# Minibinder variants against an NTF2 fold domain-containing protein

The target is an NTF2 fold domain-containing protein from Hymenobacter.

Target sequence: MKRWLLLLLWLCSIKPAAAQGYVDGRLVLGREFAEKHLQAAIADSARQKVVARQRRLPIASLSDTAAALSAIEPLLFRAYGKKGIERQRPYEIYRIEEYWVINGTLPYGYFGGVFIVVVDARNSRVLELIHGQ

Starting binder sequence: SFFDKDSGYNMISQEDMMELLDQFLELVEKKGVKSEEEVEKLLDEFMEEFKKENGVEDNPGNEYVMKFMRKELFKFALELIKLNQ

Predicted complex (target, then binder):
Amino acid sequence: MKRWLLLLLWLCSIKPAAAQGYVDGRLVLGREFAEKHLQAAIADSARQKVVARQRRLPIASLSDTAAALSAIEPLLFRAYGKKGIERQRPYEIYRIEEYWVINGTLPYGYFGGVFIVVVDARNSRVLELIHGQ
Amino acid sequence: SFFDKDSGYNMISQEDMMELLDQFLELVEKKGVKSEEEVEKLLDEFMEEFKKENGVEDNPGNEYVMKFMRKELFKFALELIKLNQ
């Protein structure tokens, strides 16, 4: 009895209070979220240098979505696991100024974090790579 | 099954989380644990067994979800032992 009450309380505690930003069954964080992460990555020069050193990609111009994904997915797979990243497809993909800002999505009814990556489209320099929410 | 064995463990469904809560709270009752220290020890064992049984690899994405799961299980186990006193 007490155990079943707690399970019901858990269900109530996770119930959405309002409609979320779901698009085709995926939780979408939106362009404003991507812009804020870009601004934060640009502003943090010390972290930027650490990330760029640790997350090096071959130097290349990333002129379109396909080029950007081909460059970053191997990095994502190595960092977080291929199957885990594939479940975050379709990604949100934004081109903002000289940068690609890309994040995963979650299906309806799931808890978890998504990856977020900021990469310079001119030379493939990675400014930020994190996983979480 | 509640878990997609081929998808990794960087996310968990509401249904699977519910099942884990049920399993752990049942274990807490079966073992008769009565203190926060005992819950913490039992939960560490439960989480390690979960990782082994499901082949959960160590990476930041999986770690995030494991931490979320552990936090929820711990919180509700403490409520259970409180209600049993």
């Amino acid at each position: 009895m007490k155990r079943w009450l707690l399970l019901l309380l858990w269900l109530c505690s996770i119930k959405p209070a309002a409609a979320q930003g779901y698009v085709d069954g995926r939780l979408v964080l939106g362009r404003e979220f991507a812009e804020k992460h870009l601004q934060a990555a640009i502003a943090d020069s010390a972290r930027q240098k650490v990330v760029a050193r640790q997350r090096r990609l071959p130097i290349a111009s990333l002129s379109d979505t396909a080029a950007a994904l081909s460059a970053i997915e191997p990095l994502l797979f190595r960092a977080y696991g291929k199957k885990g990243i594939e479940r975050q497809r379709p990604y949100e993909i934004y081109r903002i100024e000289e940068y690609w800002v890309i994040n995963g999505t979650l299906p309806y009814g799931y808890f978890g974090g998504v990856f977020i990556v900021v990469v310079d489209a001119r030379n493939s320099r990675v400014l930020e790579l994190i996983h979480g929410q | 099954s509640f878990f997609d064995k081929d998808s990794g463990y960087n996310m968990i469904s509401q249904e699977d989380m519910m099942e884990l809560l049920d399993q752990f709270l049942e274990l807490v009752e079966k073992k008769g644990v009565k203190s926060e220290e005992e819950v913490e020890k039992l939960l560490d064992e439960f989480m390690e067994e979960f990782k082994k049984e499901n082949g959960v690899e160590d990476n930041p994405g999986n770690e995030y979800v494991m931490k979320f799961m552990r936090k929820e299980l711990f919180k509700f186990a403490l409520e259970l032992i409180k209600l049993n006193q």

All structures are computed, and every effect is derived by comparing predicted interfaces rather than by measurement.

## M11D

Binder loop residue Met11 lies against target Arg87, Leu106, Pro107 and Tyr110. With aspartate here, predicted binding deteriorates sharply relative to the starting design, the current lead. The variant cannot be placed reliably, probably because a short, charged side chain cannot fill this largely nonpolar site.

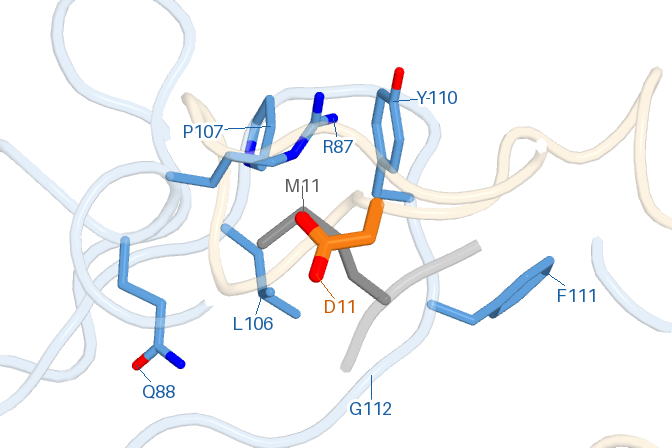
M11D overlaid on the earlier pose near target Arg87, Leu106, Pro107 and Tyr110, with the old side chain gray, the new one orange and target residues blue. Dashes in these pictures mark polar contacts in a single prediction; the description keeps to bonds found in a majority of the models.

## G61E

Gly61, in the binder's third helix, grazes target Tyr80 and His131. The G61E variant shows poorer predicted binding. Glutamate contacts both residues more fully, but binder Ser7, Asn10 and Asn59 lose contacts, suggesting that the added bulk displaces nearby loops.

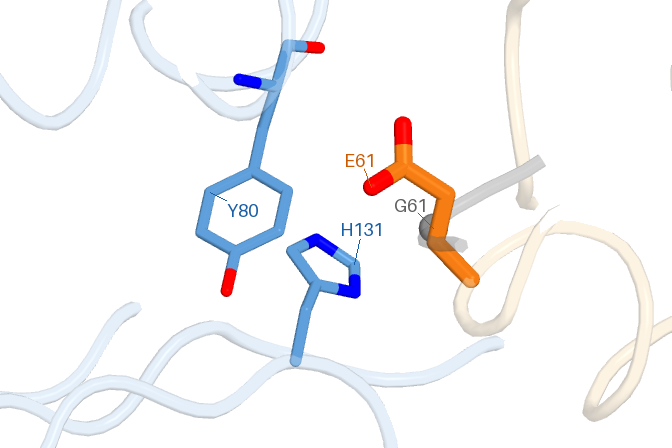
G61E with target Tyr80 and His131.

## L25F

Leu25, in the binder's first helix, rests against target Arg3 and Leu6. Phenylalanine here seems not to matter for predicted binding. The ring also reaches target Leu7, but binder Phe76 loses contact with target Leu6, so gains and losses may cancel.

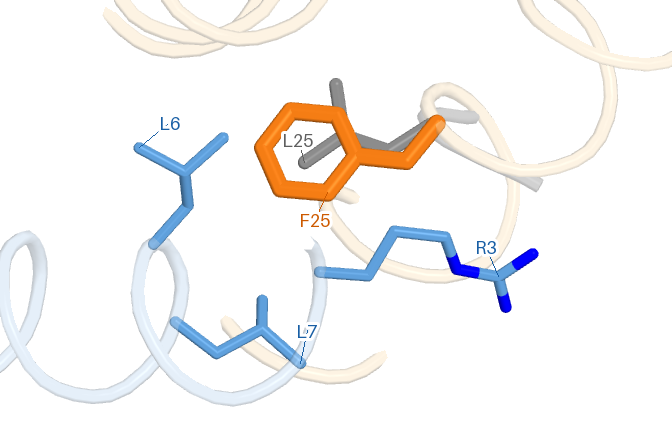
L25F with target Arg3, Leu6 and Leu7.

## M17K

Met17, in the binder's first helix, contacts target Trp10. With lysine here, predicted binding falls far below that of the current lead. No dependable binding arrangement emerges, plausibly because a charge is costly to bury beside the indole ring.

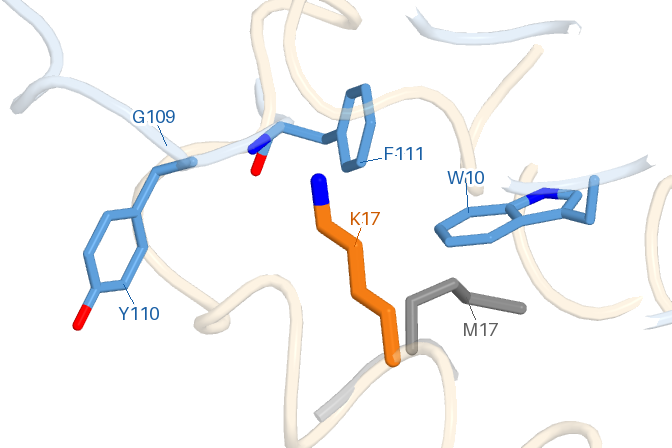
M17K overlaid on the earlier pose near target Trp10, Gly109, Tyr110 and Phe111.

## Y64W

Tyr64, in the binder's third helix, covers target Gly112, Gly113 and Gly132. The Y64W variant shows essentially unchanged predicted binding and is not retained. Tryptophan contacts target Gly112 and Gln133 instead, suggesting that either flat ring suits this glycine-rich surface.

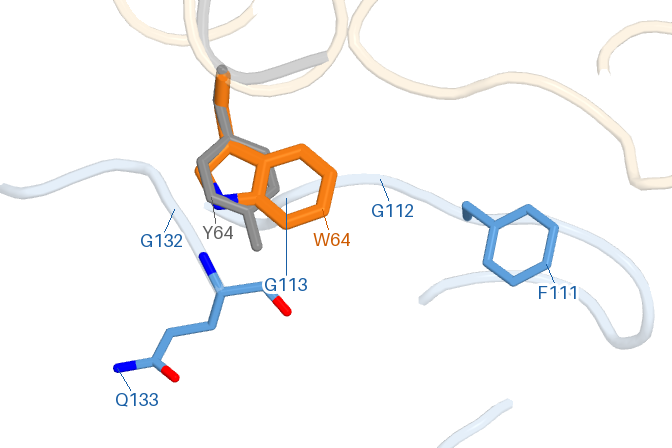
Y64W with target Gly112, Gly113, Gly132 and Gln133.

## Y64W+F68Q

This variant pairs tryptophan at binder position 64, over the target glycines, with replacement of Phe68, which meets target Phe111. The combination seems to hurt predicted binding. Trp64 contacts all three glycines and target Gln133, but Gln68 finds no lasting partner. Since Y64W alone is neutral, the lost aromatic contact is the likely cause.

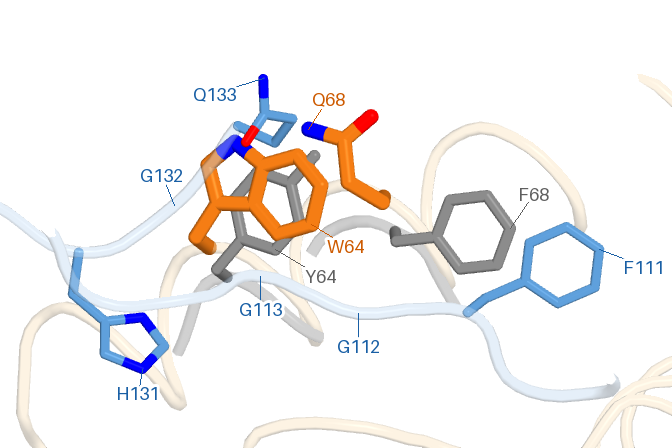
Y64W+F68Q with target Phe111, Gly112, Gly113, Gly132 and Gln133.

## E26R+E72P

Binder Glu26, in the first helix, lies against target Arg3, while Glu72, in the third, hydrogen-bonds to target Trp10. With both replaced, predicted binding deteriorates relative to the current lead. Arg26 brings a like charge close to Arg3. Pro72 touches Trp10 without the hydrogen bond and may strain its helix. Either substitution could be responsible.

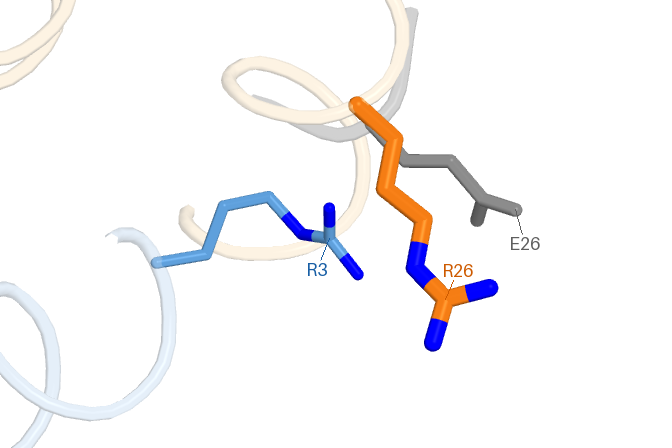
E26R, from the E26R+E72P variant, with target Arg3.

## M18I+D22P

In the binder's first helix, Met18 contacts target Trp10 and Leu11, while Asp22 touches target Leu7 and forms a salt bridge with target Arg3. The M18I+D22P variant shows poorer predicted binding, and its placement is uncertain. Proline removes the charge and may distort the helix, while branched isoleucine may fit less well than methionine; their effects cannot be separated.

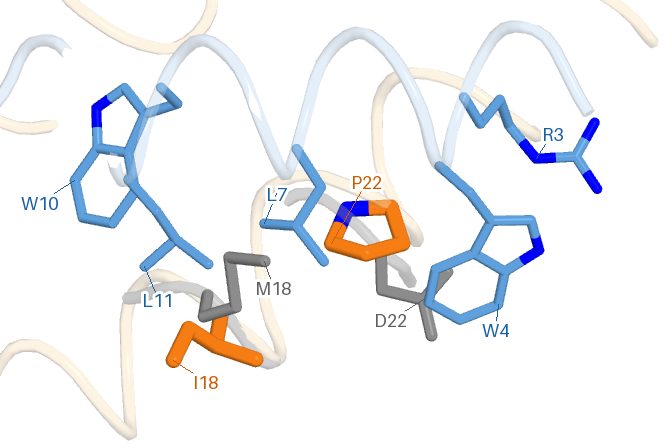
M18I+D22P with target Arg3, Leu7, Trp10 and Leu11.

## L21R

Leu21, in the binder's first helix, sits against target Leu7 and Trp10. Arginine here seems to hurt predicted binding. It only brushes target Leu8, and the salt bridge from binder Asp22 to target Arg3 disappears. A long, charged side chain probably disrupts the hydrophobic fit between the helices.

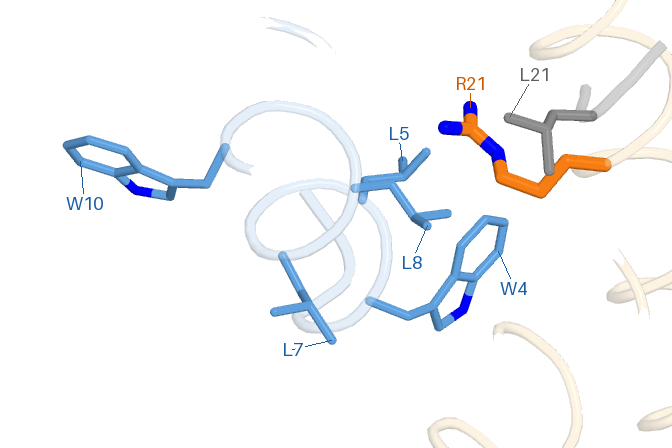
L21R with target Leu7, Leu8 and Trp10.

## D6K

Binder loop residue Asp6 forms a salt bridge with target Lys83. After the switch to lysine, predicted binding remains about level with the current lead, which is kept. Lys6 makes only marginal contact with Lys83, and binder Ser7 loses its hydrogen bond to target Arg87, so these links appear dispensable.

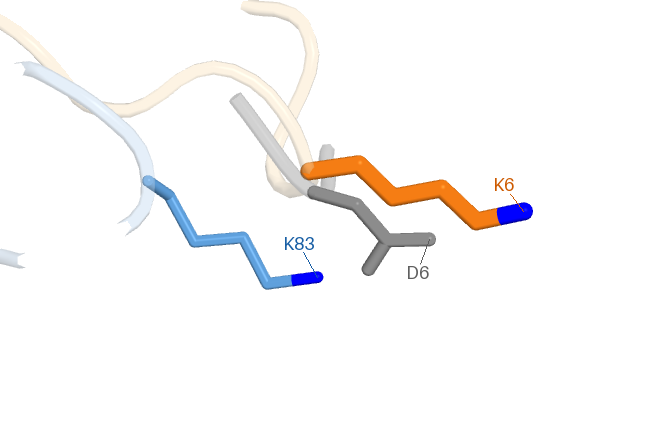
D6K with target Lys83.

## M18D+L21Y

Binder Met18 and Leu21 together cover Leu7, Trp10 and Leu11 on the target's N-terminal helix. The M18D+L21Y variant shows much poorer predicted binding. No credible complex is obtained. A carboxylate on this nonpolar face and crowding by tyrosine are both plausible causes, and neither is tested alone.

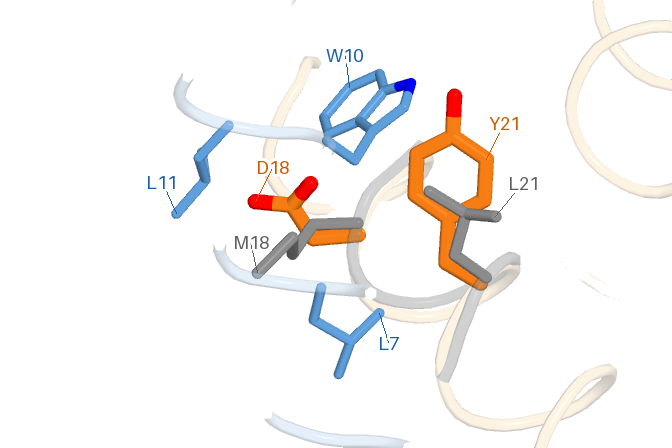
M18D+L21Y overlaid on the earlier pose near target Leu7, Trp10 and Leu11.

## N10D

Binder loop residue Asn10 touches target Gly84 and hydrogen-bonds to its backbone. Aspartate here seems to help predicted binding, and the variant becomes the current lead. Asp10 forms a salt bridge with target Arg87. This charge pair apparently outweighs the loss of hydrogen bonds to Gly84, from binder Ser7 to Arg87, and from binder Asn59 to the backbone of target Tyr80.

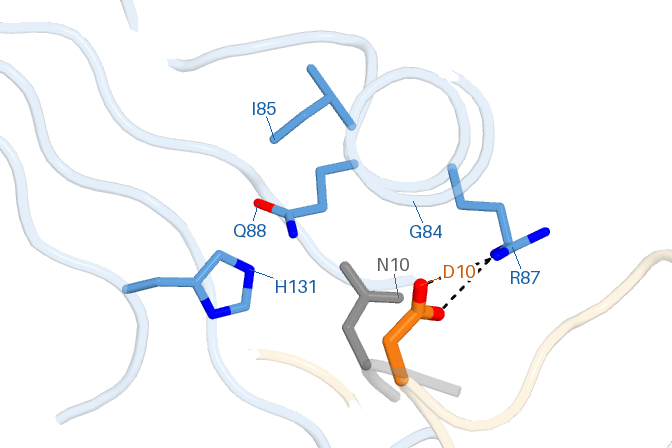
N10D with target Gly84, Ile85, Arg87 and Gln88.

## E63R

Glu63, in the binder's third helix, has no consistent contact with the target. With arginine here, predicted binding improves relative to the current lead, and E63R is carried forward alongside N10D. Arg63 also lacks a consistent partner in this model, so the contacts do not explain the gain.

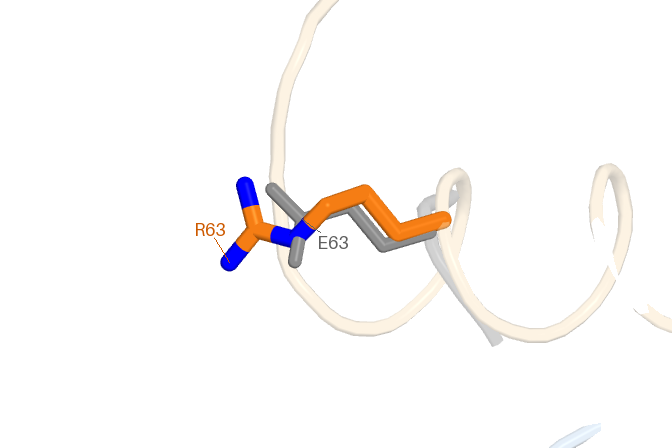
E63R, with no target residue close enough to be drawn.

## D10E

Asp10 of the current lead forms the salt bridge with target Arg87. The D10E variant shows much poorer predicted binding. Glutamate only skims Arg87 and its surroundings, and binder Gln14 loses side-on contact with target Gly109 and Phe111. Although the charge is the same, the extra methylene probably spoils the salt-bridge geometry and shifts the loop.

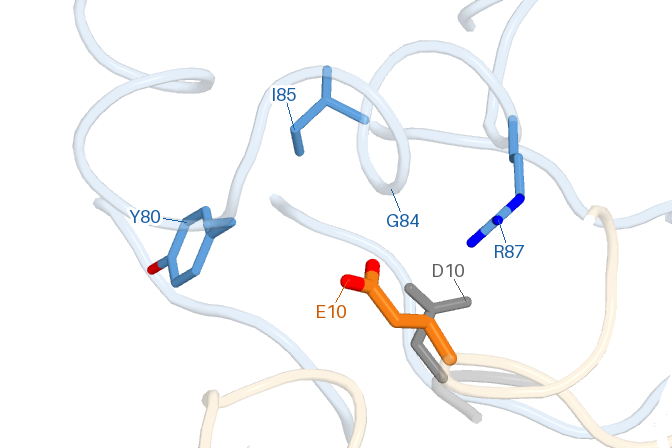
D10E with target Tyr80, Gly84, Ile85 and Arg87.

## N59L+E79L

In the current lead, binder loop residue Asn59 has no persistent target contact, and Glu79, in the third helix, grazes target Leu6. Leucine at both positions seems to help predicted binding, and the pair is carried forward. Leu79 settles against Leu6, while Leu59 lightly touches target Tyr80. Added hydrophobic contact is a likely reason, though neither substitution can be credited alone.

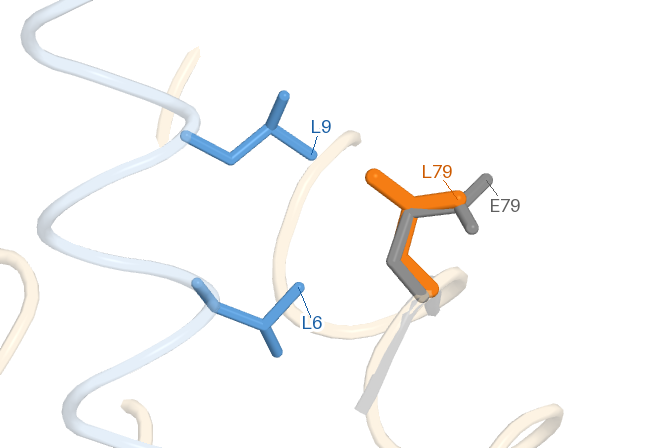
E79L, from the N59L+E79L variant, with target Leu6 and Leu9.

## E72L

Binder Glu72 hydrogen-bonds to target Trp10. With leucine here, predicted binding deteriorates relative to the current lead. Leu72 lies against Trp10 without that bond, and binder Ile12, Gln14 and Phe76 each lose a contact. As the earlier Pro72 variant also hints, nonpolar contact seems not to replace a hydrogen-bond acceptor here.

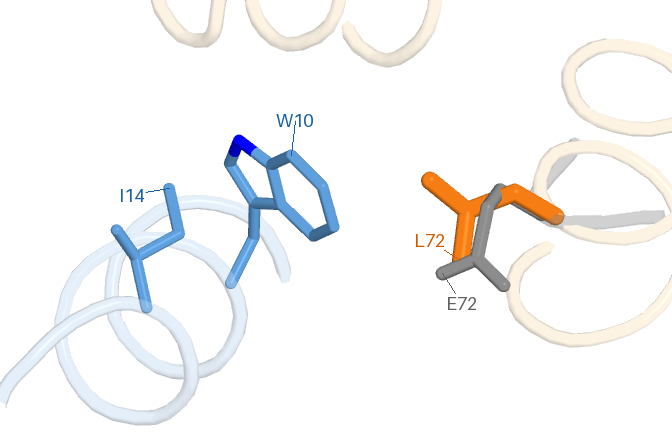
E72L with target Trp10 and Ile14.

## D6Y

In the current lead, binder Asp6 no longer holds a stable target contact. The D6Y variant shows poorer predicted binding. Tyrosine makes only glancing contact with target Arg87, and the contacts offer no clear reason for the decline.

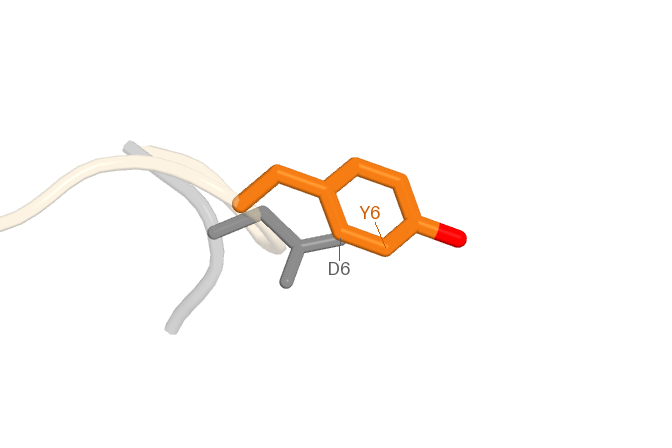
D6Y, with no target residue close enough to be drawn.

## R63A

As modelled in the current lead, binder Arg63 now hydrogen-bonds to target Gln133. Alanine here seems to hurt predicted binding. It does not engage the target, suggesting that arginine's reach and polar tip are useful, although the bond was not evident when Arg63 was introduced.

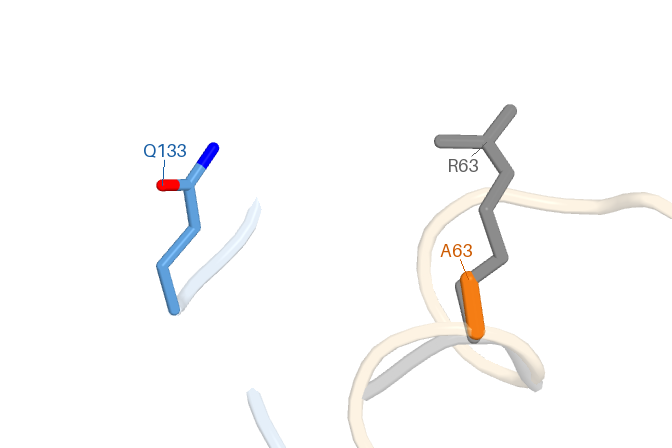
R63A with target Gln133.

## L59F

Binder loop residue Leu59 lightly touches target Tyr80. With phenylalanine here, predicted binding deteriorates relative to the current lead. Phe59 keeps no regular target contact, perhaps because the rigid ring fits less readily beside Tyr80.

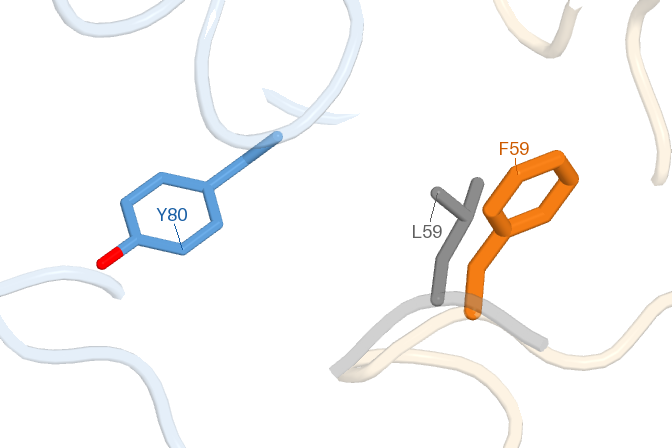
L59F with target Tyr80.

## Final design

The best design carries N10D+N59L+E63R+E79L. Its predicted binding is far better than that of the starting design, and its interface is modelled with confidence.

Final binder sequence: SFFDKDSGYDMISQEDMMELLDQFLELVEKKGVKSEEEVEKLLDEFMEEFKKENGVEDLPGNRYVMKFMRKELFKFALLLIKLNQ

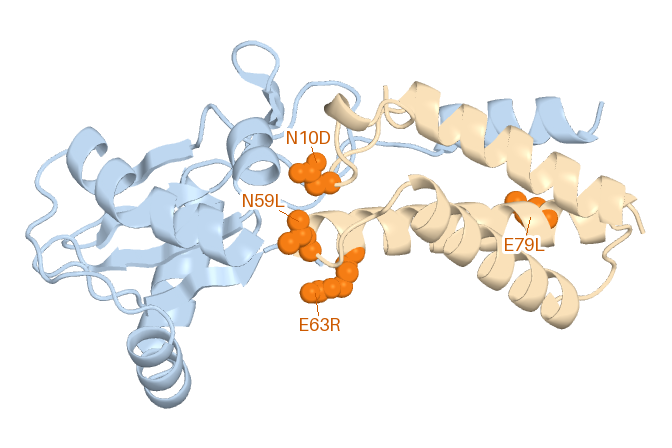
The final complex, with the target pale blue, the binder pale orange and side chains that differ from the start as orange spheres.

## What the predictions favor

Along the target's N-terminal helix, the predictions favor a hydrophobic binder face. Binder Met17, Met18, Leu21, Leu25, Phe76, Leu79, Leu80 and Leu83 cover target Leu6, Leu7, Leu9, Trp10 and Leu11, and position 25 also accepts phenylalanine. Polar partners border this face: binder Glu72 hydrogen-bonds to target Trp10, and binder Asp22, Glu26 and Glu29 surround target Arg3.

At the target's loops, the predictions favor binder Met11 against Leu106, Pro107 and Tyr110, with binder Ile12 and Gln14 forming backbone hydrogen bonds to Phe111 and Gly109. They also favor an aromatic ring at binder position 64 over the target glycines and another at 68 against target Phe111. Target Arg87 is best met by aspartate at binder position 10, and target Gln133 by arginine at 63.

The predictions disfavor charge at binder positions 11, 17 and 21, glutamate at 10 or 61, aromatic rings at 6 or 59, and loss of the hydrogen-bond acceptor at 72. Proline at 22 or 72, aspartate at 18 and arginine at 26 also appear unfavorable, though each is seen only alongside another substitution.